Designing an antibody against a Coriobacteriales nucleotidyl transferase domain

A tyrosine sits on a loop of the target, where both chains of our starting antibody reach it. The site also offers a phenylalanine on the adjoining helix, a cluster of aspartates and an arginine. The target is a polymerase nucleotidyl transferase domain-containing protein from Coriobacteriales, and the binder is an antibody Fv.

Target sequence: MLQISTIRDAASRTAQKHGLAKVTLFGSHAQGDADDTSDVDLVIETSAPLGFARGAIYNELEQELGCPVDLIFGASNLYPFVRETYDREGVTLYEA

Starting design: VH: QITLKESGPTLVKPTQTLTLTCTFSGFLLKTVLIMISWIRQPPGKALEWLASINYADRKFYNPSLKSRLTVTKDTSKNQVVLTMTNMDPVDTATYYCARRKNPILDYWGQGTLVTVSS VL: DIQMTQSPSSLSTSVGDRVTITCRASQDINLNLAWYQQKPGKAPKLLIYDADLLWSGVASRFSGSGSGTDFTFTISSLQPEDVATYFCQQSYSIEPTFGQGTKLEIK

Structure prediction before any mutation:
């Protein structure tokens, strides 16, 4: 099972490479509730449109972490009931 | 390996209540991101979302069908149950359960055809 | 609710041709659009999400583009195994809605 420190290191490297503004972990890994089947759930904030870089970010993180990742580009794209949990339980991994 | 499978009757008479069970494996319904969703497809027609339920028993229904639908779960059995009242021949469709991980429907069951006729 | 309108409703073309299918949303949905493939008698399969991101294991001949209200799905070179119905889905709201589908055939 992945440790949050490993996830933070991968997220920080990818964020610096692509000029991301913020990366936040949430879901089962942030809740301390992850198991071997858990995806890594990340919310990414950017200051500029990513365009094709979104796919590269996805591929790089999956490759570095060796497990499925789910990326949400912007907390504004979370459904309201998900956003409540994100605001309460999200763990900031990187902030520029 | 993530799987979902629909089970229940394949033939229902008009006015009867349909009960379908979705049994899933390879994941747990334990985070806010994951819902089990029911979607139907009448023969040759578009997919129509019916209902979703998450781990915390938050339930969402298609507004046009809400009065006829109930979705419940039994997490100890990895099951979600859809009930649809007052069935009519126009409700003949293939009924799917699917995993919804905000915002996509990433894994689907094979579907079960339910025919409503007298 | 958010209505999704696809064009065309059916398309018959040749192996190797470029295929283009469009989807229009009744309101701005930003990038929140997915494309699915459905073969007869089978469950839908996700191909593209967030308008232009390829789902895992999906062939590179499939692509998507667009934002706001107008979206395009493209098969760069049609293969025989691509005979299917294709449809879009808005993922913007909790209540997903689907395009009516485009039936793709080989002539």
């Amino acid at each position: 099972m992945l440790q949050i420190s490993t996830i933070r290191d991968a997220a920080s490297r990818t964020a610096q490479k692509h000029g991301l503004a913020k990366v936040t972990l949430f879901g089962s890994h942030a809740q301390g509730d992850a198991d071997d089947t858990s995806d890594v759930d990340l919310v990414i904030e950017t200051s500029a449109p990513l365009g094709f870089a979104r796919g590269a970010i996805y591929n790089e993180l999956e490759q570095e972490l060796g497990c499925p990742v789910d990326l949400i580009f912007g907390a504004s794209n979370l459904y309201p009931f998900v956003r409540e949990t994100y605001d309460r339980e999200g763990v900031t991994l990187y902030e520029a | 390996q993530i799987t979902l499978k629909e089970s229940g009757p394949t033939l229902v008479k008009p006015t009867q209540t349909l009960t379908l069970t979705c049994t899933f494996s390879g994941f747990l319904l334990k985070t806010v991101l994951i819902m089990i969703s029911w979607i139907r497809q009448p023969p040759g027609k578009a997919l129509e979302w019916l209902a979703s339920i998450n781990y915390a028993d938050r339930k969402f229904y298609n507004p046009s069908l809400k009065s006829r639908l109930t979705v419940t779960k039994d997490t100890s059995k990895n099951q979600v149950v859809l009930t649809m009242t007052n069935m009519d021949p126009v409700d003949t469709a293939t009924y799917y359960c699917a995993r919804r991980k905000n915002p996509i429907l990433d894994y689907w069951g094979q579907g079960t055809l339910v025919t409503v006729s007298s | 609710d958010i209505q999704m309108t696809q064009s065309p409703s059916s398309l018959s073309t040749s192996v190797g041709d470029r295929v283009t299918i469009t989807c229009r949303a009744s309101q701005d949905i930003n990038l929140n659009l997915a494309w699915y493939q459905q073969k007869p008698g089978k469950a839908p399969k996700l191909l593209i999400y967030d308008a232009d991101l390829l789902w895992s294991g999906v062939a590179s001949r499939f692509s998507g583009s667009g934002s706001g209200t107008d979206f395009t799905f493209t098969i760069s070179s049609l293969q025989p195994e691509d005979v299917a119905t294709y449809f879009c889905q808005q993922s913007y709201s909790i209540e997903p809605t689907f395009g009516q589908g485009t039936k793709l055939e080989i002539k």

All structures and mutation effects here are inferred from computer predictions, with nothing measured. Numbering runs sequentially along each chain rather than by an antibody scheme. Each trial mutates the current lead, the best design so far, and its mutations are dropped unless they improve on it.

The first trial is light-chain L31R/D50P/L53I. All three original residues meet target R54: the CDR-L1 leucine grazes it, while in CDR-L2 the aspartate makes a backbone hydrogen bond and the leucine rests against it. With these mutations, predicted binding gets worse. The variant has no reliable pose to inspect, though a new arginine beside the target's own and a proline in a hydrogen-bonding stretch of backbone are both plausible liabilities.

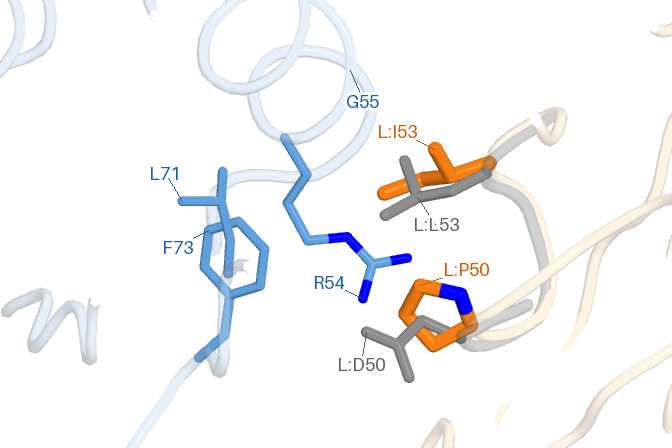
Light-chain D50P/L53I is overlaid on the earlier pose near target R54 and G55, with old side chains gray, new ones orange and target residues blue. Only one of the repeated predictions is pictured each time, with dashes for its possible hydrogen bonds; a bond that most other predictions lack is treated as absent in the text.

Next is heavy-chain V32M/R100Y. The CDR-H1 valine nestles against target F81, V82 and T85, and the CDR-H3 arginine lies against target Y79 and hydrogen-bonds to it. This variant is predicted to bind less tightly than the current lead. Its placement is uncertain, so crowding by methionine and loss of the arginine's bond are only candidate explanations.

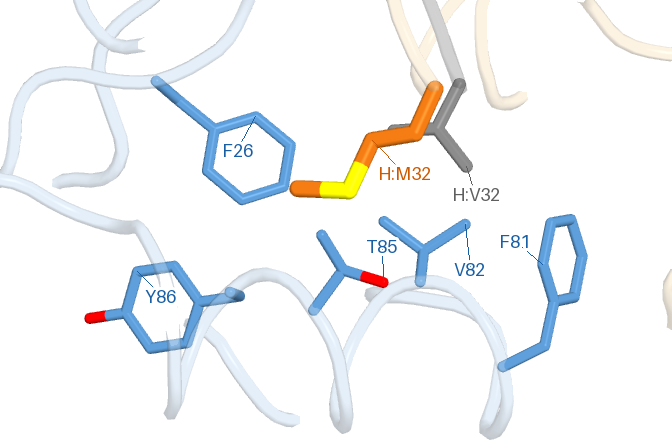
Heavy-chain V32M is shown among target F26, F81, V82 and T85.

Heavy-chain K101W and light-chain D52W replace two charged residues. The CDR-H3 lysine forms salt bridges with target D39, D41 and D70, and the aspartate forms one with target R54. Evaluated together, they badly hurt predicted binding. No dependable pose emerges, but tryptophan is bulky and neutral, so lost charge pairing is a likely cause.

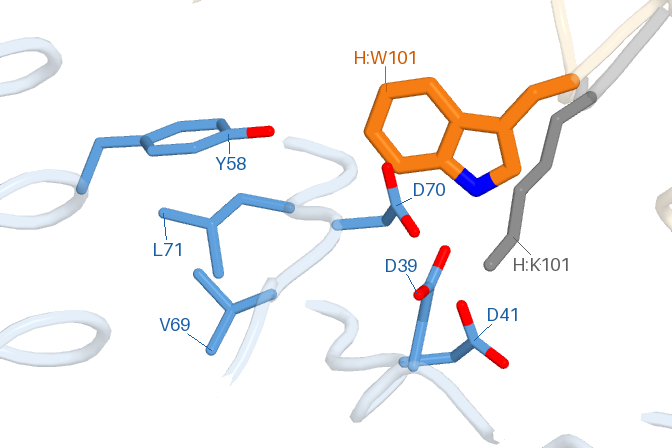
Heavy-chain K101W is overlaid on the earlier pose beside target D39, D41 and D70.

Heavy-chain T31D/R100M comes with light-chain N32F. The threonine touches target S28, the arginine holds target Y79, and the asparagine brushes target N77. Modeling suggests that the combination loosens binding. The geometry is too uncertain to show why, although the new aspartate would add negative charge near an already acidic patch.

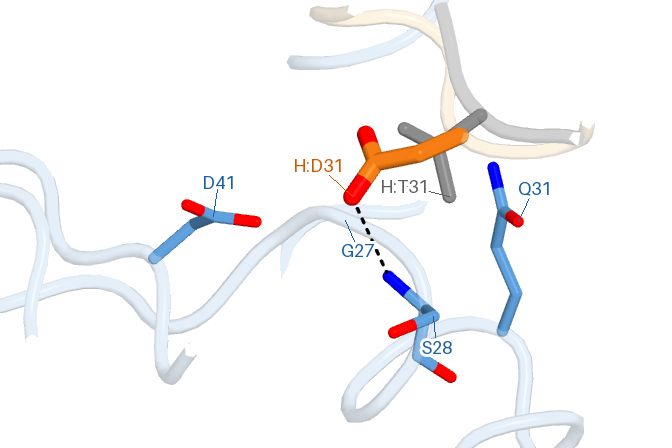
Heavy-chain T31D is shown near target G27, S28 and D41.

Heavy-chain P103R is paired with light-chain I94V. The CDR-H3 proline only skims target Y79, while the CDR-L3 isoleucine contacts target Y79 and F81. The sequence containing both is predicted to bind more tightly and becomes the current lead. The arginine lies along target N77 and Y79 and hydrogen-bonds to the N77 backbone, as heavy-chain N102 now does too. The valine keeps contact with target Y79. Arginine's reach may explain the gain, but the two mutations are not tested separately.

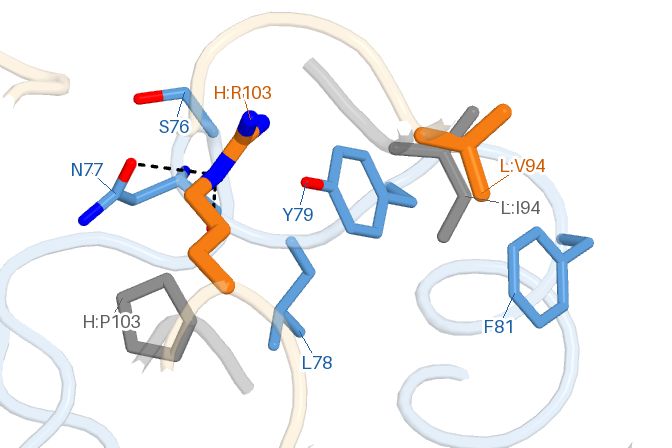
Heavy-chain P103R and light-chain I94V are shown with target N77, Y79 and F81.

Heavy-chain T31H and light-chain S93E alter a threonine resting on target G27 and S28 and a serine with a backbone hydrogen bond to target Y79. When it comes to this pair, predicted binding stays about where it was, and the lead stands. Histidine still touches target S28, and glutamate keeps the bond, presumably because a backbone interaction asks little of the side chain.

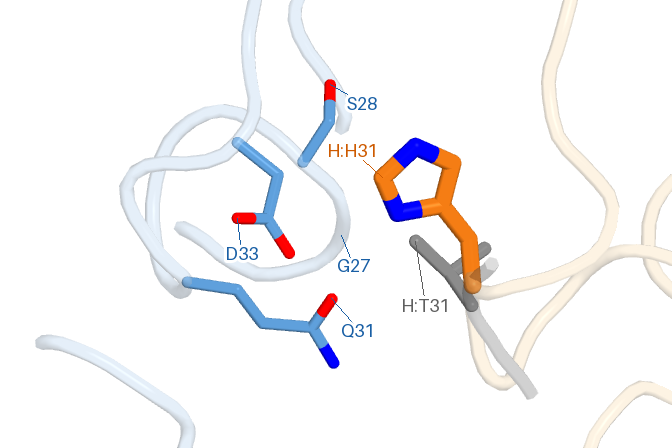
Heavy-chain T31H is shown beside target G27 and S28.

Heavy-chain R58Y/K101E changes a CDR-H2 arginine lying against target F81 and the lysine in the aspartate cluster. The variant is expected to bind less tightly than the current lead. Tyrosine preserves the contact with target F81, but glutamate sits close to target D39, D41 and D70. Repulsion in place of salt bridges is the likeliest reason.

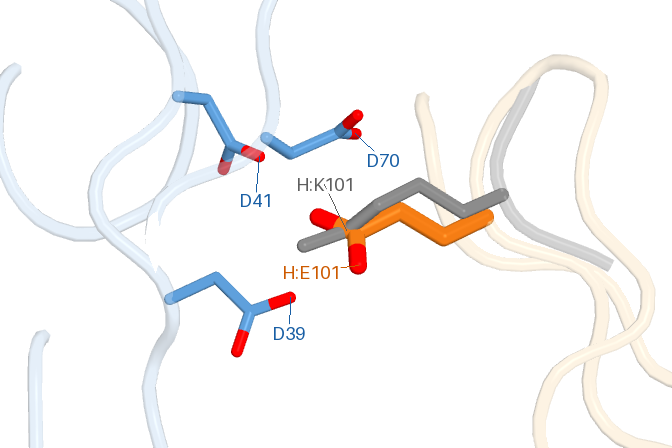
Heavy-chain K101E is shown with target D39, D41 and D70.

In heavy-chain T31H/N54Y/I104R, the threonine starts against target G27 and S28, the CDR-H2 asparagine hardly reaches target F81, and the CDR-H3 isoleucine has no consistent partner. On evaluation, the set helps predicted binding, and all three mutations join the lead. Histidine hydrogen-bonds to target D41, tyrosine settles against target F81, and arginine forms a salt bridge with target D70. Each suits its acidic or aromatic neighbor. Since the histidine brought no gain in its earlier pairing, the other two may matter more, or may help position it.

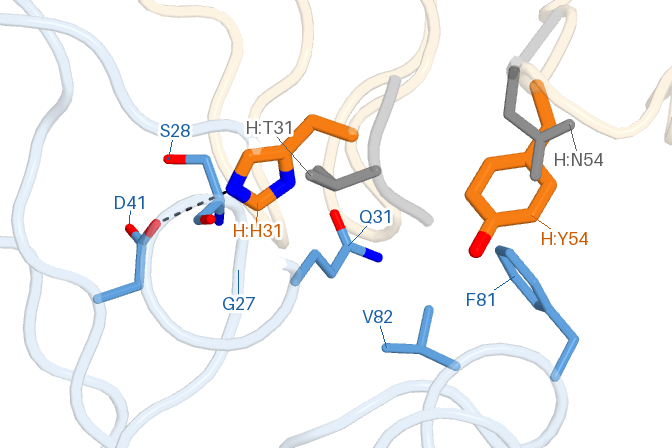
Heavy-chain T31H/N54Y is shown with target G27, D41 and F81.

Heavy-chain F60V and light-chain V94Y change a phenylalanine touching target F81 and a valine that, in this lead, touches target Y79 and F81. The modeled complex suggests looser binding. The new tyrosine reaches both target rings, but the new valine has no stable contact, and heavy-chain H31 loses its bond to target D41. An added ring on the light chain apparently cannot make up for those losses.

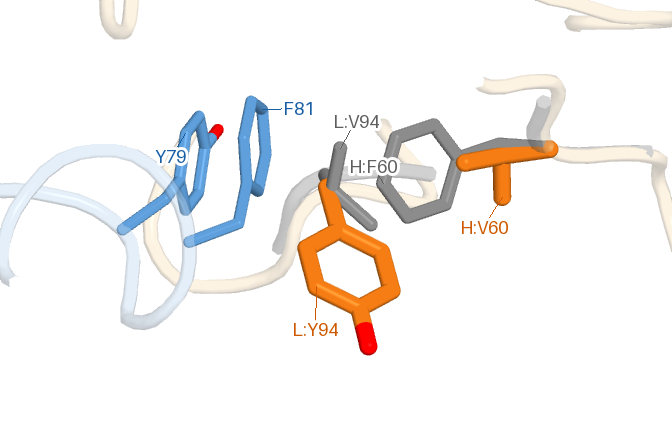
Light-chain V94Y and heavy-chain F60V are shown around target Y79 and F81.

Heavy-chain L33R/R100K replaces a leucine lying on target F26 and I72, along with the arginine bonded to target Y79. This sequence is predicted to bind far more loosely. Lysine keeps the interactions with target Y79, while the new arginine touches target F26 and D41 but leaves I72, and heavy-chain H31 again loses its hydrogen bond. A long, charged side chain may fit poorly in this partly hydrophobic spot, though the lysine could share the blame.

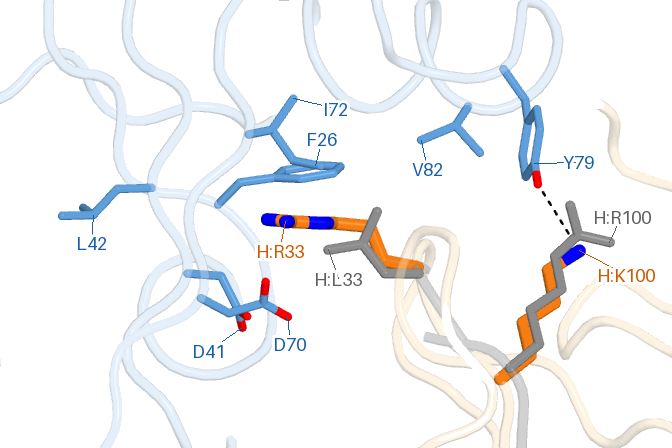
Heavy-chain L33R/R100K is shown with target F26, D41, I72 and Y79.

Heavy-chain N102H and light-chain D52S change an asparagine against target I72 and the aspartate paired with target R54. For these two, computed binding is roughly unchanged, so neither is kept. Histidine adds contact with target L78 and a hydrogen bond to the target N77 backbone, while serine trades the salt bridge for a hydrogen bond. A gain and a loss may be canceling.

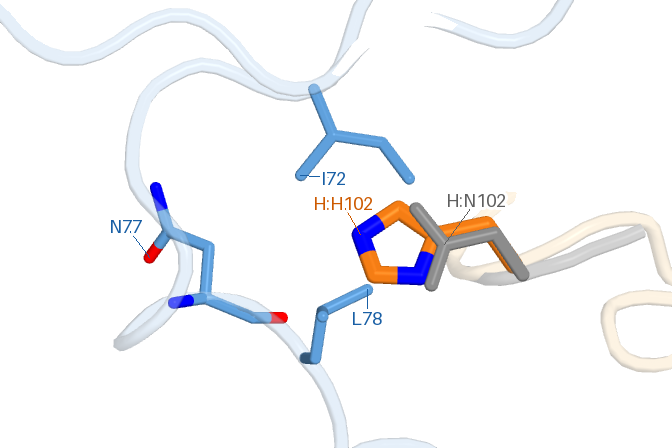
Heavy-chain N102H is shown near target I72, N77 and L78.

Heavy-chain Y54V and light-chain D50N replace the tyrosine on target F81 and the aspartate with a backbone bond to target R54. The variant is predicted to bind about as tightly as the current lead, which stays. Both interactions survive, suggesting that a smaller hydrophobic group can serve at target F81 and that the backbone bond needs no negative charge.

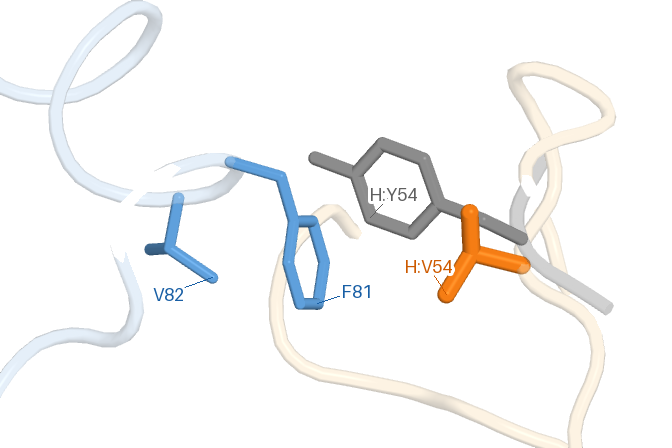
Heavy-chain Y54V is shown beside target F81 and V82.

Heavy-chain V32S/R100K comes with light-chain V94S. The heavy-chain valine contacts target F26 and T85, the arginine holds target Y79, and the light-chain valine spans target Y79 and F81. Assessed as a group, the mutations hurt predicted binding. Lysine again keeps its hold, but the heavy-chain serine loses target T85 and the light-chain serine loses target F81. Small polar side chains probably cover these surfaces less well.

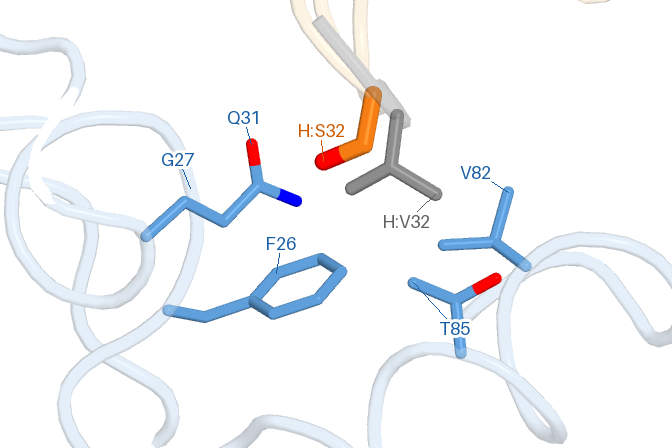
Heavy-chain V32S is shown with target F26, G27 and T85.

Heavy-chain Y54K/R100S and light-chain S93T change the tyrosine against target F81 and two hydrogen-bonding partners of target Y79. The model points to weaker binding. Lysine still touches target F81 and threonine retains the backbone bond, but the new serine makes no lasting contact. It seems too short to do the arginine's job, and lysine may also be a poorer neighbor for the ring.

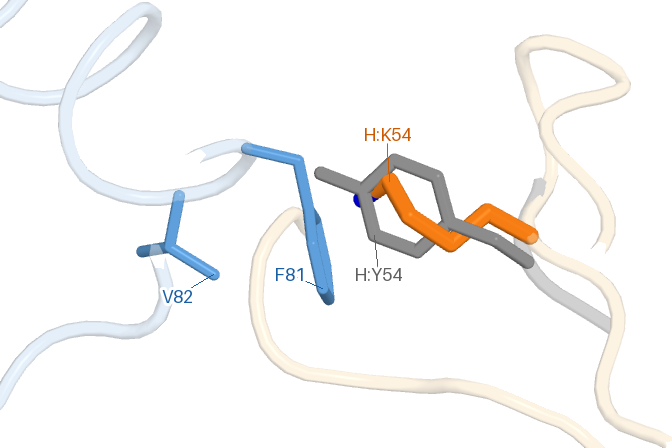
Heavy-chain Y54K is shown next to target F81 and V82.

Heavy-chain V32P and light-chain Y49F replace the valine on target F26 and T85 and a framework tyrosine that just grazes target Y58. The sequence containing them is predicted to bind far more tightly and becomes the current lead. Proline keeps the valine's contacts and adds target G27, while phenylalanine sits against target Y58. Heavy-chain N102 gains hydrogen bonds to target D70 and the L71 backbone, although light-chain D50 loses its bond to target R54. Proline may steady CDR-H1, and removing the hydroxyl may let the rings approach, but their shares cannot be separated.

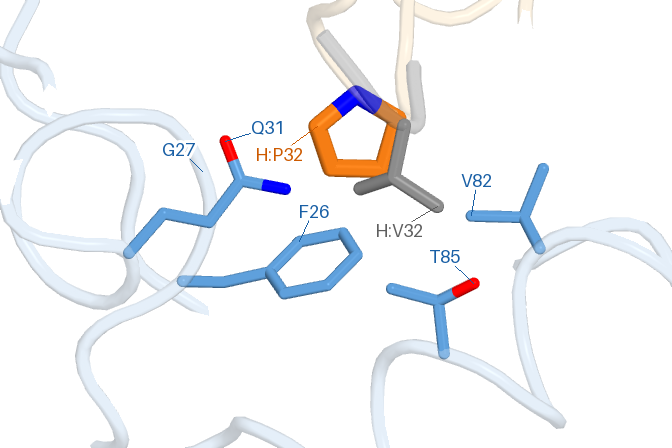
Heavy-chain V32P is shown among target F26, G27 and T85.

Heavy-chain R58Y is combined with light-chain F49I/S91V. The arginine now has a salt bridge to target E84 as well as its F81 contact, the phenylalanine meets target Y58, and the serine makes a backbone bond to target Y79. With this set, predicted binding gets worse. The backbone bond and F81 contact persist, but the salt bridge disappears and isoleucine scarcely reaches target Y58. Either loss could explain the drop.

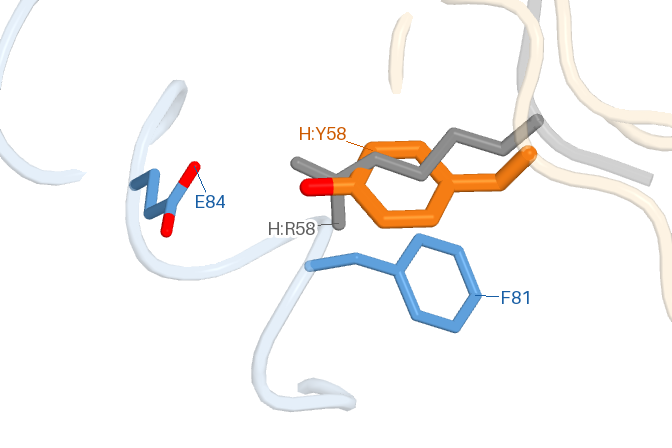
Heavy-chain R58Y is shown with target F81 and E84.

Heavy-chain Y54D and light-chain F49Y change the rings resting on target F81 and Y58, respectively. This variant is expected to bind far less tightly than the current lead. Both contacts become marginal, and heavy-chain N102 lets go of target D70. Aspartate is a poor match for a hydrophobic ring, and the restored hydroxyl may undo the closer light-chain fit.

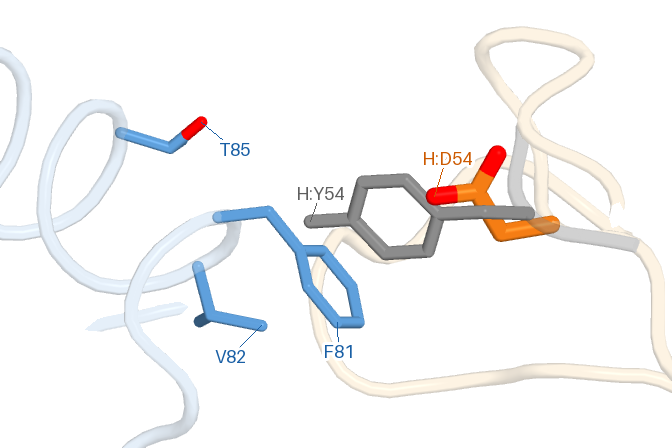
Heavy-chain Y54D is shown near target F81, V82 and T85.

Heavy-chain P32V/Y54I/R103W replaces the proline on target F26, G27 and T85, the tyrosine on target F81, and the arginine at target N77 and Y79. In the computed evaluation, it hurts binding greatly. Isoleucine keeps its contact and tryptophan finds target L78, Y79 and V82, but valine misses target G27. Hydrogen bonds to target N77, D41 and L71 also go, and added hydrophobic contact apparently does not replace them.

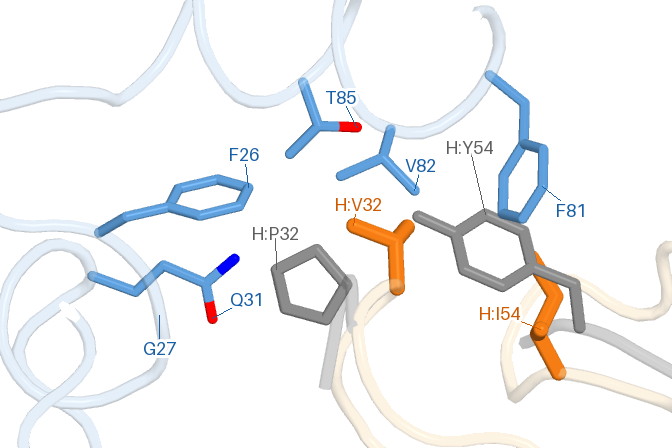
Heavy-chain P32V/Y54I is shown with target F26, G27, F81 and T85.

The best design overall carries heavy-chain T31H/V32P/N54Y/P103R/I104R and light-chain Y49F/I94V. Its interface is confidently modeled, and it is predicted to bind far better than the starting design.

Final design: VH: QITLKESGPTLVKPTQTLTLTCTFSGFLLKHPLIMISWIRQPPGKALEWLASIYYADRKFYNPSLKSRLTVTKDTSKNQVVLTMTNMDPVDTATYYCARRKNRRLDYWGQGTLVTVSS VL: DIQMTQSPSSLSTSVGDRVTITCRASQDINLNLAWYQQKPGKAPKLLIFDADLLWSGVASRFSGSGSGTDFTFTISSLQPEDVATYFCQQSYSVEPTFGQGTKLEIK

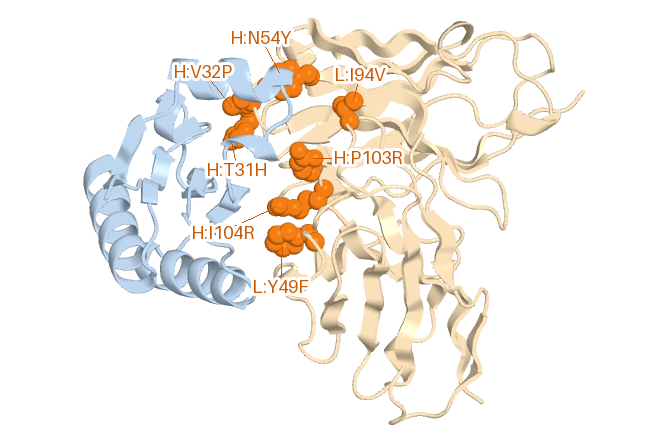
The whole final complex is shown with the target pale blue, the binder pale orange and side chains that differ from the start as orange spheres.

What does this target want? Because the mutations come in groups, preferences at single positions are inferences. At target D39, D41 and D70, the predictions favor positive charge and hydrogen-bond donors, supplied by heavy-chain K101, R104, H31 and N102. At target N77 and Y79, they favor the long polar reach of heavy-chain R100 and R103, supported by backbone bonds from light-chain S91 and S93. Heavy-chain R58 and light-chain D52 supply opposite charges for target E84 and R54.

On the hydrophobic surfaces, the predictions favor heavy-chain P32 and L33 against target F26, and light-chain F49 against target Y58. Target F81 suits heavy-chain F60, light-chain V94 and a tyrosine or valine at heavy-chain position 54. They argue against acid at heavy-chain positions 54 or 101, tryptophan in place of the CDR-H3 charges, and serine or arginine in place of the small hydrophobic contacts. They also favor leaving heavy-chain R100 alone, since every variant that replaces it falls behind, even with lysine.